# Antibody substitutions against a YafQ family toxin

The target is a YafQ family toxin, the toxic partner in a bacterial type II toxin-antitoxin system. The binder is an antibody Fv. All structures and binding effects described here come from computation, and none has been measured.

Target sequence: MTYTVHTTSKFERDIKRCKKRHLDINLLLETVEILKNTGSLPSQYHPHKLSGKYAGLWECHIQGDWLLIWSQDDTELILLFTDIGTHSDLF

Starting design: VH: QVQLVQSGAEVKKPGASVKVSCKGSGYTLTYNILHWVRQAPGQRLEWIGEIDTQRLEAKYNQKFKGRVTLTVDISASTAYMELSSLRSEDTAVYYCARDDEGIPMDIWGQGTLVTVSS VL: DVVMTQSPLSLPVTPGEPASISCRSSQSLVNMLDGSALNWYLQKPGQSPQLLIYGASNRFSGVPDRFSGSGSGTDFTLKISRVEAEDVGVYYCMQSYELPPTFGQGTKVEIK

Predicted starting complex, target first:
């Protein structure tokens, strides 16, 4: 099954900032492709649901201290990417 | 059904401040970005700033930095834009508009005319 | 800031005929993951703007299929396949690629 990928304007701006700070964009693209094609991630990404101000969203680790945050609708097959950054950027 | 309803027209003198409200119905606290945009007579639409209503964080157009403050009262489902040190050039219709699930400015308020005259 | 340039600025039309509006940006609007950050709005007389097209080519919910958007990078087009009387108003393109979001000058579509 294949998910439709959407992003927020904030997420796209986050990517530009992270790229300047040495995020490997290829690792991000790889993570998104796995999610798009399967709706899940291997355990090395440490995917989990968040609480607090990001309650109801998913988080994973894409590289070192870089985190990816998204919402996932398994009924409509939609992934909405909302945030990317280090732990200190996001929390 | 989401609607944004703004406060009524204002007439102000130079140097005063104005505070425009934007009340949402059906407004949720999850991932909402609320924008403020203005349109002066004969001018294009101009973005003033945005507030993340979940995180309560605002970002401003540099042109207005220091004169504009964006706030939200979550319990009242109401956002506010305050513009200070008004000049005649600030005469415009002021709109609020929201993002929805990655779709930019899909819902707009009806607009609030602010007239600055001496 | 990203400069958005529309043409034409005035577009008189006969009902039933096609119409086309061009929008050009001063820099590329291609997002990393999700299309181009170019959006089209219609402001009908006496109304606030309403969304027609987002992400260059996606029709917003409830927008008639006579409206279509195309383009990528810096050059974008809004087409109305058969203009109806209710389509009169001012059309704006807007980039949501970077802050500040910026709008074109507007294209006034009116019945001649």
């Amino acid at each position: 099954m294949t998910y439709t990928v959407h992003t927020t304007s904030k997420f796209e701006r986050d990517i530009k900032r992270c790229k300047k700070r040495h995020l490997d964009i290829n690792l991000l693209l790889e993570t998104v492709e796995i999610l798009k094609n399967t709706g899940s991630l291997p355990s090395q990404y440490h995917p989990h649901k968040l609480s607090g101000k990001y309650a109801g969203l998913w988080e994973c680790h894409i590289q070192g201290d870089w985190l990816l945050i998204w919402s996932q609708d398994d009924t409509e097959l939609i992934l909405l990417f909302t945030d990317i950054g280090t732990h200190s950027d996001l929390f | 059904q989401v609607q944004l309803v703004q406060s009524g027209a204002e007439v102000k003198k130079p140097g005063a401040s104005v505070k425009v409200s934007c009340k949402g119905s059906g407004y949720t606290l999850t991932y909402n970005i609320l924008h403020w945009v203005r349109q002066a007579p004969g001018q294009r639409l101009e973005w003033i700033g945005e507030i993340d209503t979940q995180r309560l964080e605002a970002k401003y157009n540099q042109k207005f930095k220091g004169r504009v403050t964006l706030t939200v009262d979550i319990s009242a489902s109401t956002a506010y834009m305050e513009l200070s040190s008004l000049r005649s050039e600030d005469t415009a219709v002021y709109y609020c508009a929201r993002d929805d699930e990655g779709i930019p400015m899909d819902i707009w308020g009806q607009g609030t005319l602010v007239t600055v005259s001496s | 800031d990203v400069v958005m340039t529309q043409s034409p600025l005035s577009l008189p039309v006969t009902p039933g005929e096609p119409a086309s509006i061009s929008c050009r940006s001063s820099q590329s609007l291609v997002n990393m993951l999700d299309g181009s950050a170019l959006n089209w709005y219609l402001q009908k007389p006496g109304q606030s703007p309403q969304l027609l097209i987002y992400g260059a080519s996606n029709r917003f919910s409830g927008v008639p299929d006579r409206f279509s958007g195309s383009g990528s990078g810096t050059d974008f087009t809004l087409k109305i396949s058969r203009v109806e009387a209710e389509d009169v108003g001012v059309y704006y393109c807007m980039q949501s690629y970077e802050l500040p979001p910026t709008f074109g000058q507007g294209t006034k579509v009116e019945i001649k």

The site includes a target helix carrying K10, F11, E12, R13, I15 and K16, along with strand residues T7 and D83 and a loop bearing K53 and Y54. At the start, the light chain (LC) lies against the helix, while the heavy chain (HC) meets target R13, D83 and the loop.

Binder residues carry an HC or LC prefix, and numbering is sequential along each chain. Each candidate is built on and compared with the parent, the best design so far.

## 1. LC L33F and LC P101Y

LC L33, in CDR-L1, rests against target T7, F11 and I15 and makes a backbone hydrogen bond to E12. LC P101, in CDR-L3, has no consistent contact. The variant with LC L33F and LC P101Y is predicted to be affinity-enhancing and becomes the parent.

LC F33 keeps the old contacts and also reaches target L29 and V32, while LC Y101 hydrogen bonds to target R13. The phenyl ring probably fills a hydrophobic pocket more fully, but either substitution could account for the gain.

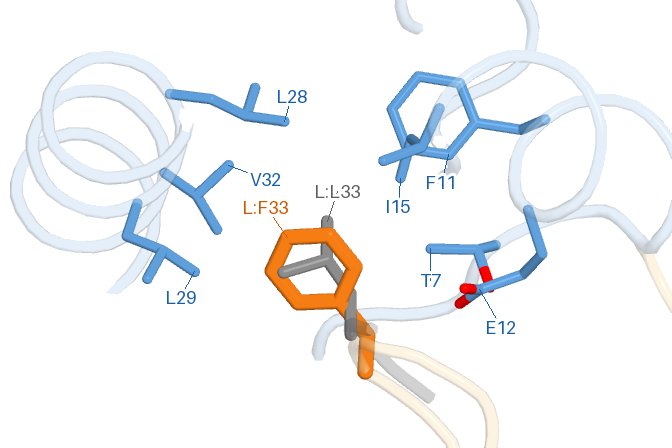
LC L33F beside target F11, I15, L29 and V32, with the old side chain gray, the new one orange and target residues blue. Dashes in these pictures mark polar contacts in a single prediction; only those that persist from model to model count as bonds in the text.

## 2. HC Q54L

HC Q54, in CDR-H2, hydrogen bonds to the backbone of target K53. With HC Q54L, predicted binding improves, and the substitution is carried forward.

The leucine lies against target K53 and Y54, and its backbone hydrogen bonds to K53. A lysine stem and a tyrosine ring both offer nonpolar surface, which likely explains why leucine suits this polar-looking loop.

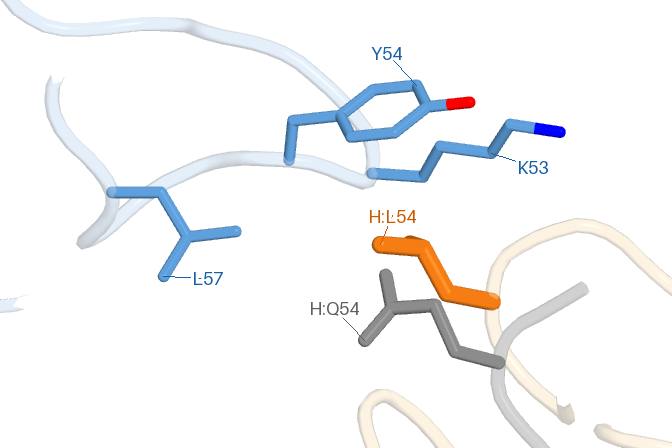
HC Q54L with target K53, Y54 and L57.

## 3. HC Y31D, HC G102H and LC L99D

HC Y31, in CDR-H1, has no stable contact in this parent. HC G102, in CDR-H3, grazes target T7, T8 and L80, and LC L99, in CDR-L3, leans on target R13. The model says these substitutions greatly weaken the interface, so the parent stays.

HC D31 finds no steady partner, HC H102 meets target H6, and LC D99 forms a salt bridge with target R13. HC L54 loses its backbone hydrogen bond. Since target R13 already pairs with HC E50, a second carboxylate may cost more in desolvation than it returns, though the three effects cannot be separated.

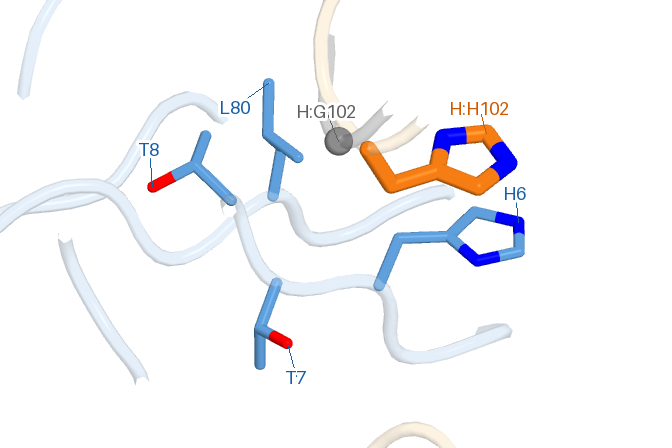
HC G102H with target H6, T7, T8 and L80.

## 4. HC E101D and LC S96Q

HC E101, in CDR-H3, only brushes target L80, and LC S96, in CDR-L3, only brushes target S9. Here is the call for this pair: predicted binding is sharply down. Neither substitution is kept.

HC D101 remains marginal, while LC Q96 presses against target S9 and makes a backbone hydrogen bond to it. These added contacts do not explain the loss, although glutamine may be too bulky for the space.

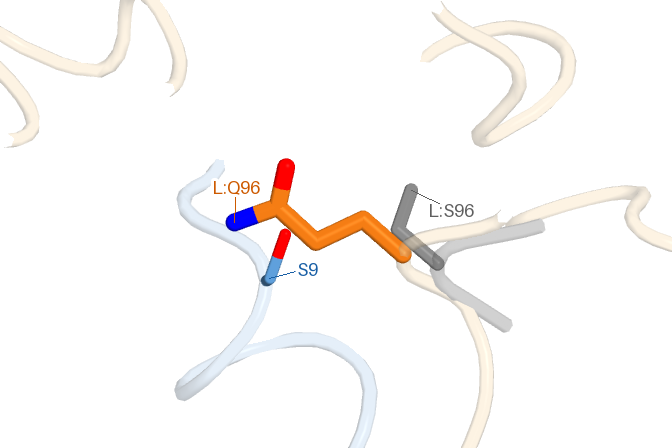
LC S96Q with target S9.

## 5. LC F33Y and LC Y101W

LC F33 sits among target T7, F11, I15, L28, L29 and V32, and LC Y101 hydrogen bonds to target R13. This variant is predicted to be affinity-lowering, and the parent stands.

LC Y33 retains the pocket contacts except target L28. LC W101 trades the hydrogen bond for contact with target S9, and LC D34 loses its bond to target T7. Burying a hydroxyl among nonpolar residues and giving up the bond to arginine are both plausible costs.

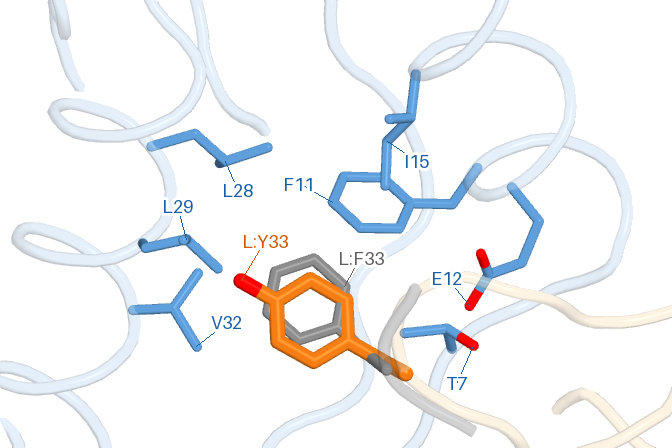
LC F33Y with target F11, I15, L28, L29 and V32.

## 6. LC F33P

Besides occupying the pocket, LC F33 hydrogen bonds to target E12 through its backbone. With LC F33P, predicted binding suffers badly, and phenylalanine stays.

The model cannot place this variant reliably, so there are no contacts to interpret. Proline lacks both the aromatic ring and a backbone NH, and it may also distort CDR-L1.

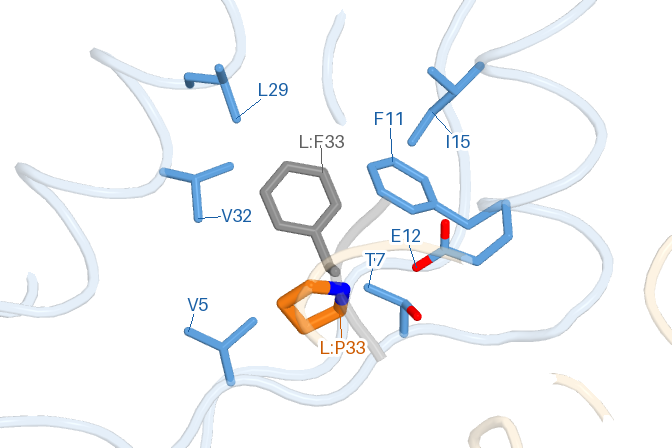
LC F33P laid onto the parent's pose, with target F11, E12, I15 and L29.

## 7. LC Y97L

LC Y97, in CDR-L3, lies along target K16 and makes a backbone hydrogen bond to it. The model says LC Y97L severely weakens the interface, so it is dropped.

No dependable binding pose emerges. One possible reason is that a flat aromatic face supports the long lysine side chain in a way that branched leucine cannot.

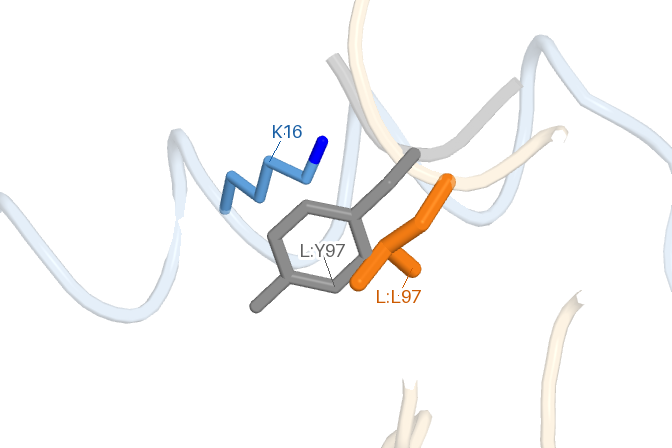
LC Y97L with target K16.

## 8. HC I33L, HC D99T and LC Y101F

HC I33, in CDR-H1, touches target K10. HC D99, in CDR-H3, has no regular target partner, and LC Y101 hydrogen bonds to target R13. The call for this trio is that predicted binding is far down, and the parent is retained.

Again the pose is uncertain. Phenylalanine lacks the hydroxyl that presumably bonds to target R13, but either HC substitution could also disturb its loop.

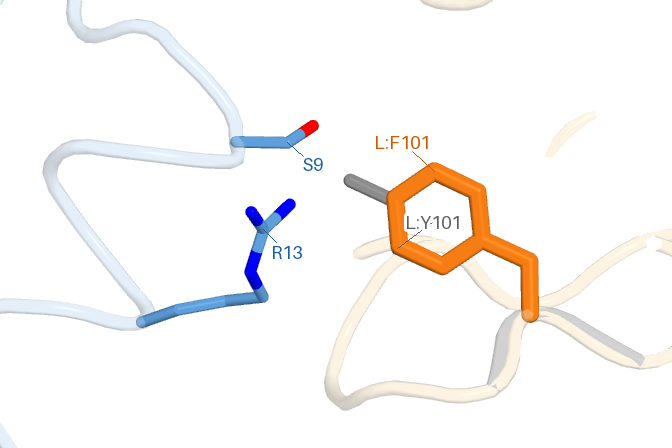
LC Y101F laid onto the parent's pose, with target S9 and R13.

## 9. LC D34S

LC D34, in CDR-L1, hydrogen bonds to the backbone of target T7 and uses its own backbone to bond to target E12. Variant LC D34S is predicted to be affinity-enhancing and becomes the parent.

Serine gives up target T7, keeps the backbone bond and adds a side-chain hydrogen bond to target E12. Nearby, LC M32 gains contact with target L29. A neutral hydroxyl probably suits the neighboring glutamate better than another negative charge does.

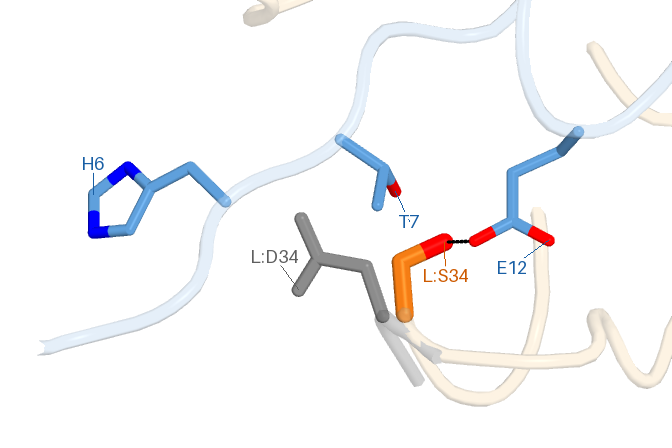
LC D34S with target H6, T7 and E12.

## 10. HC Y31K, HC D52E and HC G102K

In this parent HC Y31 rests on target T82, HC D52 in CDR-H2 sits near the similarly charged target D83, and HC G102 skims target T7, T8 and L80. With these substitutions, predicted binding improves, and all three are carried forward.

HC K31 lies against target Y54 and hydrogen bonds to the backbone of A55. HC E52 reaches target K10, though it remains near D83, and HC K102 meets target H6. Elsewhere, HC I33 gains contact with target K10, HC R55 touches target L90, and LC N31 hydrogen bonds to target K16. Longer, flexible side chains seem to bridge gaps, but no single substitution can take the credit.

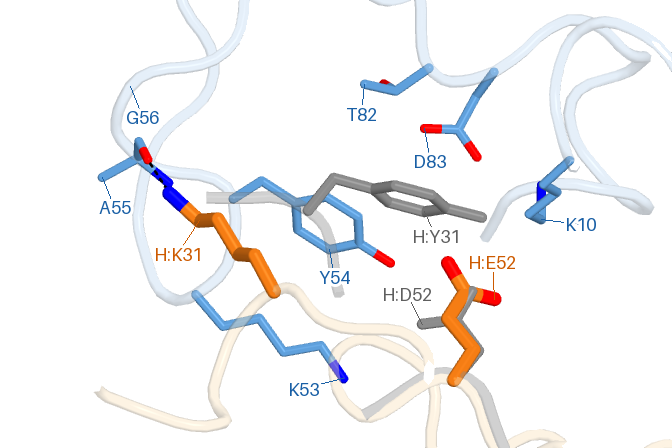
HC Y31K and HC D52E with target K10, Y54, A55, T82 and D83.

## 11. HC E101D

HC E101 now rests against target L80. The model says HC E101D alone leaves the interface about as strong as before, and the parent stays.

Aspartate keeps the same contact, so chain length appears to matter little here. This points to LC S96Q as the likelier cause of the loss in candidate 4, although the parents differ.

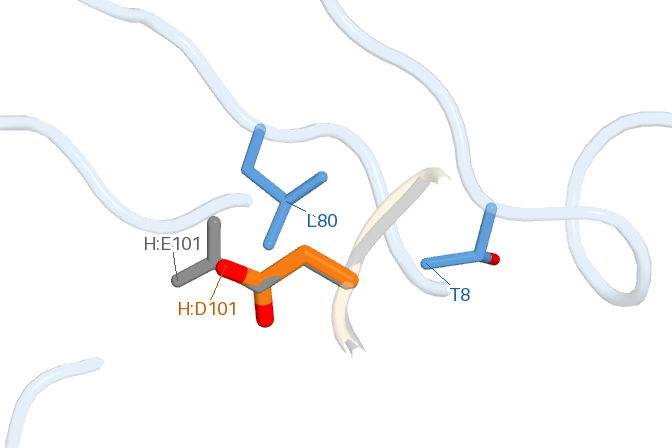
HC E101D with target T8 and L80.

## 12. HC K102H

HC K102 lies against target H6. Here is the call for HC K102H: predicted binding is flat, and lysine is retained.

Histidine also contacts target H6, suggesting that a full positive charge is unnecessary. Its tolerance here shifts suspicion in candidate 3 toward the two aspartates.

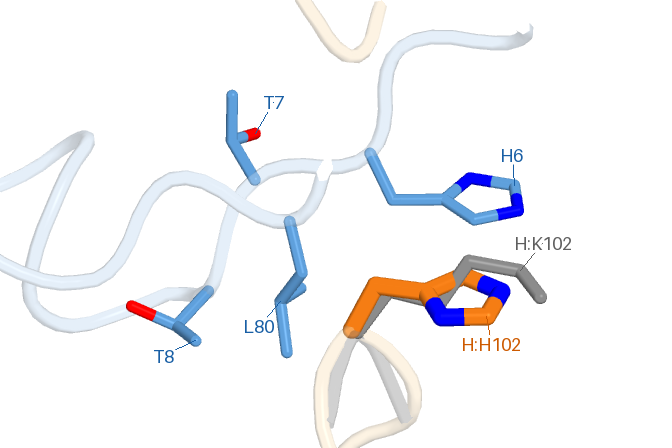
HC K102H with target H6, T7, T8 and L80.

## 13. HC P104L and LC F33G

HC P104, in CDR-H3, makes glancing contact with target S9, while LC F33 occupies the hydrophobic pocket. This variant is predicted to be strongly affinity-lowering and is set aside.

HC L104 remains peripheral. LC G33 keeps the backbone bond to target E12 but loses all its packing. LC S34 loses its side-chain bond, and LC M32 swaps target I25 for L28. The emptied pocket is the likely cause, though replacing the proline may also reshape CDR-H3.

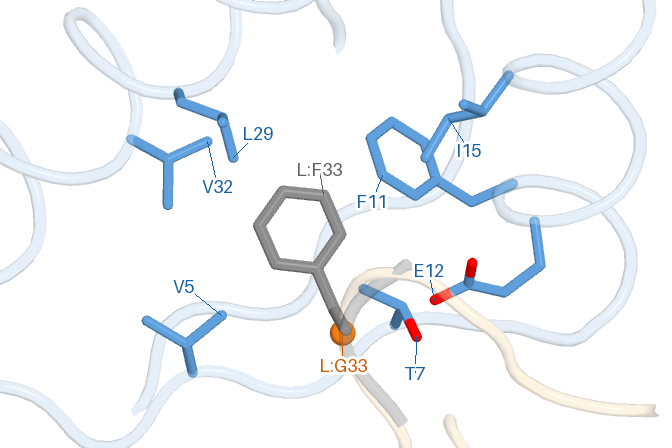
LC F33G with target F11, E12, I15, L29 and V32.

## 14. HC E50Y

HC E50, in CDR-H2, forms a salt bridge with target R13. With HC E50Y, predicted binding suffers greatly, so glutamate stays.

Tyrosine touches target R13 and hydrogen bonds to it, but offers no countercharge, which probably matters more. HC R55 also loses its packing against target L90, and LC N31 its bond to target K16.

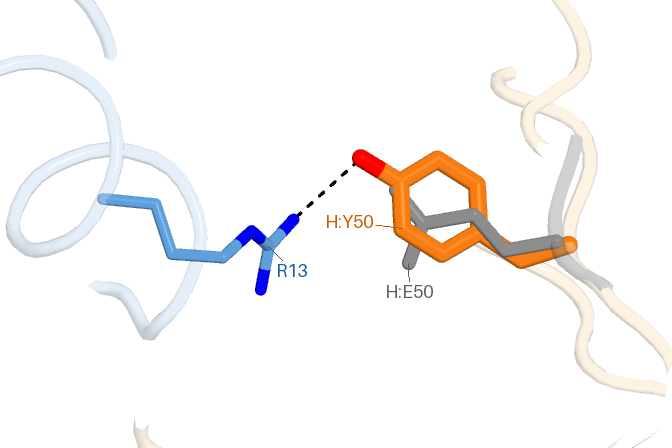
HC E50Y with target R13.

## 15. LC N31Q

LC N31, in CDR-L1, contacts target E12 and hydrogen bonds to K16. The model says LC N31Q leaves interface strength essentially intact, and the parent is kept.

Glutamine holds the contact with target E12 but loses the bond to K16, while LC S34 gains one to target T7. These changes may offset each other, or both may be minor.

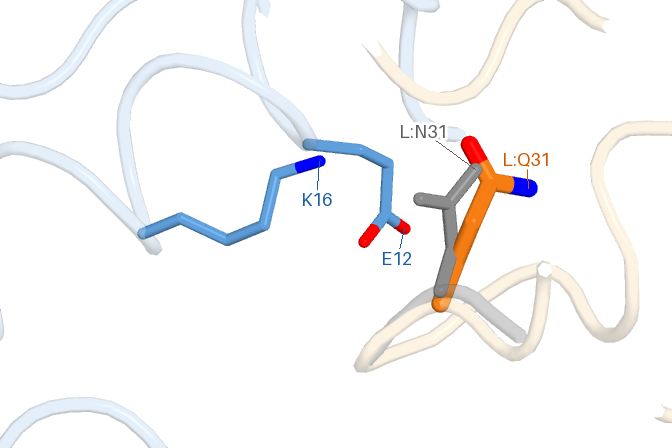
LC N31Q with target E12 and K16.

## The best design and what the target wants

Candidate 10 is the best overall, with a confidently modelled interface and predicted binding far better than the start. It carries HC Y31K, D52E, Q54L and G102K, together with LC L33F, D34S and P101Y.

Its sequence: VH: QVQLVQSGAEVKKPGASVKVSCKGSGYTLTKNILHWVRQAPGQRLEWIGEIETLRLEAKYNQKFKGRVTLTVDISASTAYMELSSLRSEDTAVYYCARDDEKIPMDIWGQGTLVTVSS VL: DVVMTQSPLSLPVTPGEPASISCRSSQSLVNMFSGSALNWYLQKPGQSPQLLIYGASNRFSGVPDRFSGSGSGTDFTLKISRVEAEDVGVYYCMQSYELPYTFGQGTKVEIK

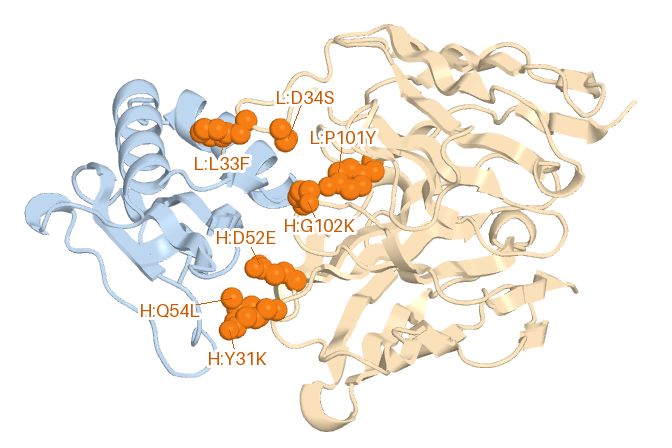
The whole final complex, with the target pale blue, the binder pale orange and side chains that differ from the start as orange spheres.

The predictions favor phenylalanine at LC 33, in the pocket lined by target F11, I15, L28, L29 and V32, with a small neutral hydrogen bond donor at LC 34 beside target E12. Along the helix, they favor tyrosine at LC 97 against target K16 and glutamate at HC 50 opposite target R13. LC L99 and LC Y101 complete the arginine's surroundings, though neither is tested alone.

At the target's K53 and Y54 loop, the predictions favor nonpolar leucine at HC 54. Long side chains at HC 31, 52 and 102 are supported as a group, and HC R55 supplies a salt bridge to target D83. There is latitude for aspartate at HC 101, histidine at HC 102 and glutamine at LC 31.

The predictions argue against proline at LC 33, leucine at LC 97 and tyrosine at HC 50. On the less direct evidence of combined substitutions, they also discourage glycine or tyrosine at LC 33, glutamine at LC 96, aspartate at LC 99 or HC 31, and loss of the LC Y101 hydroxyl.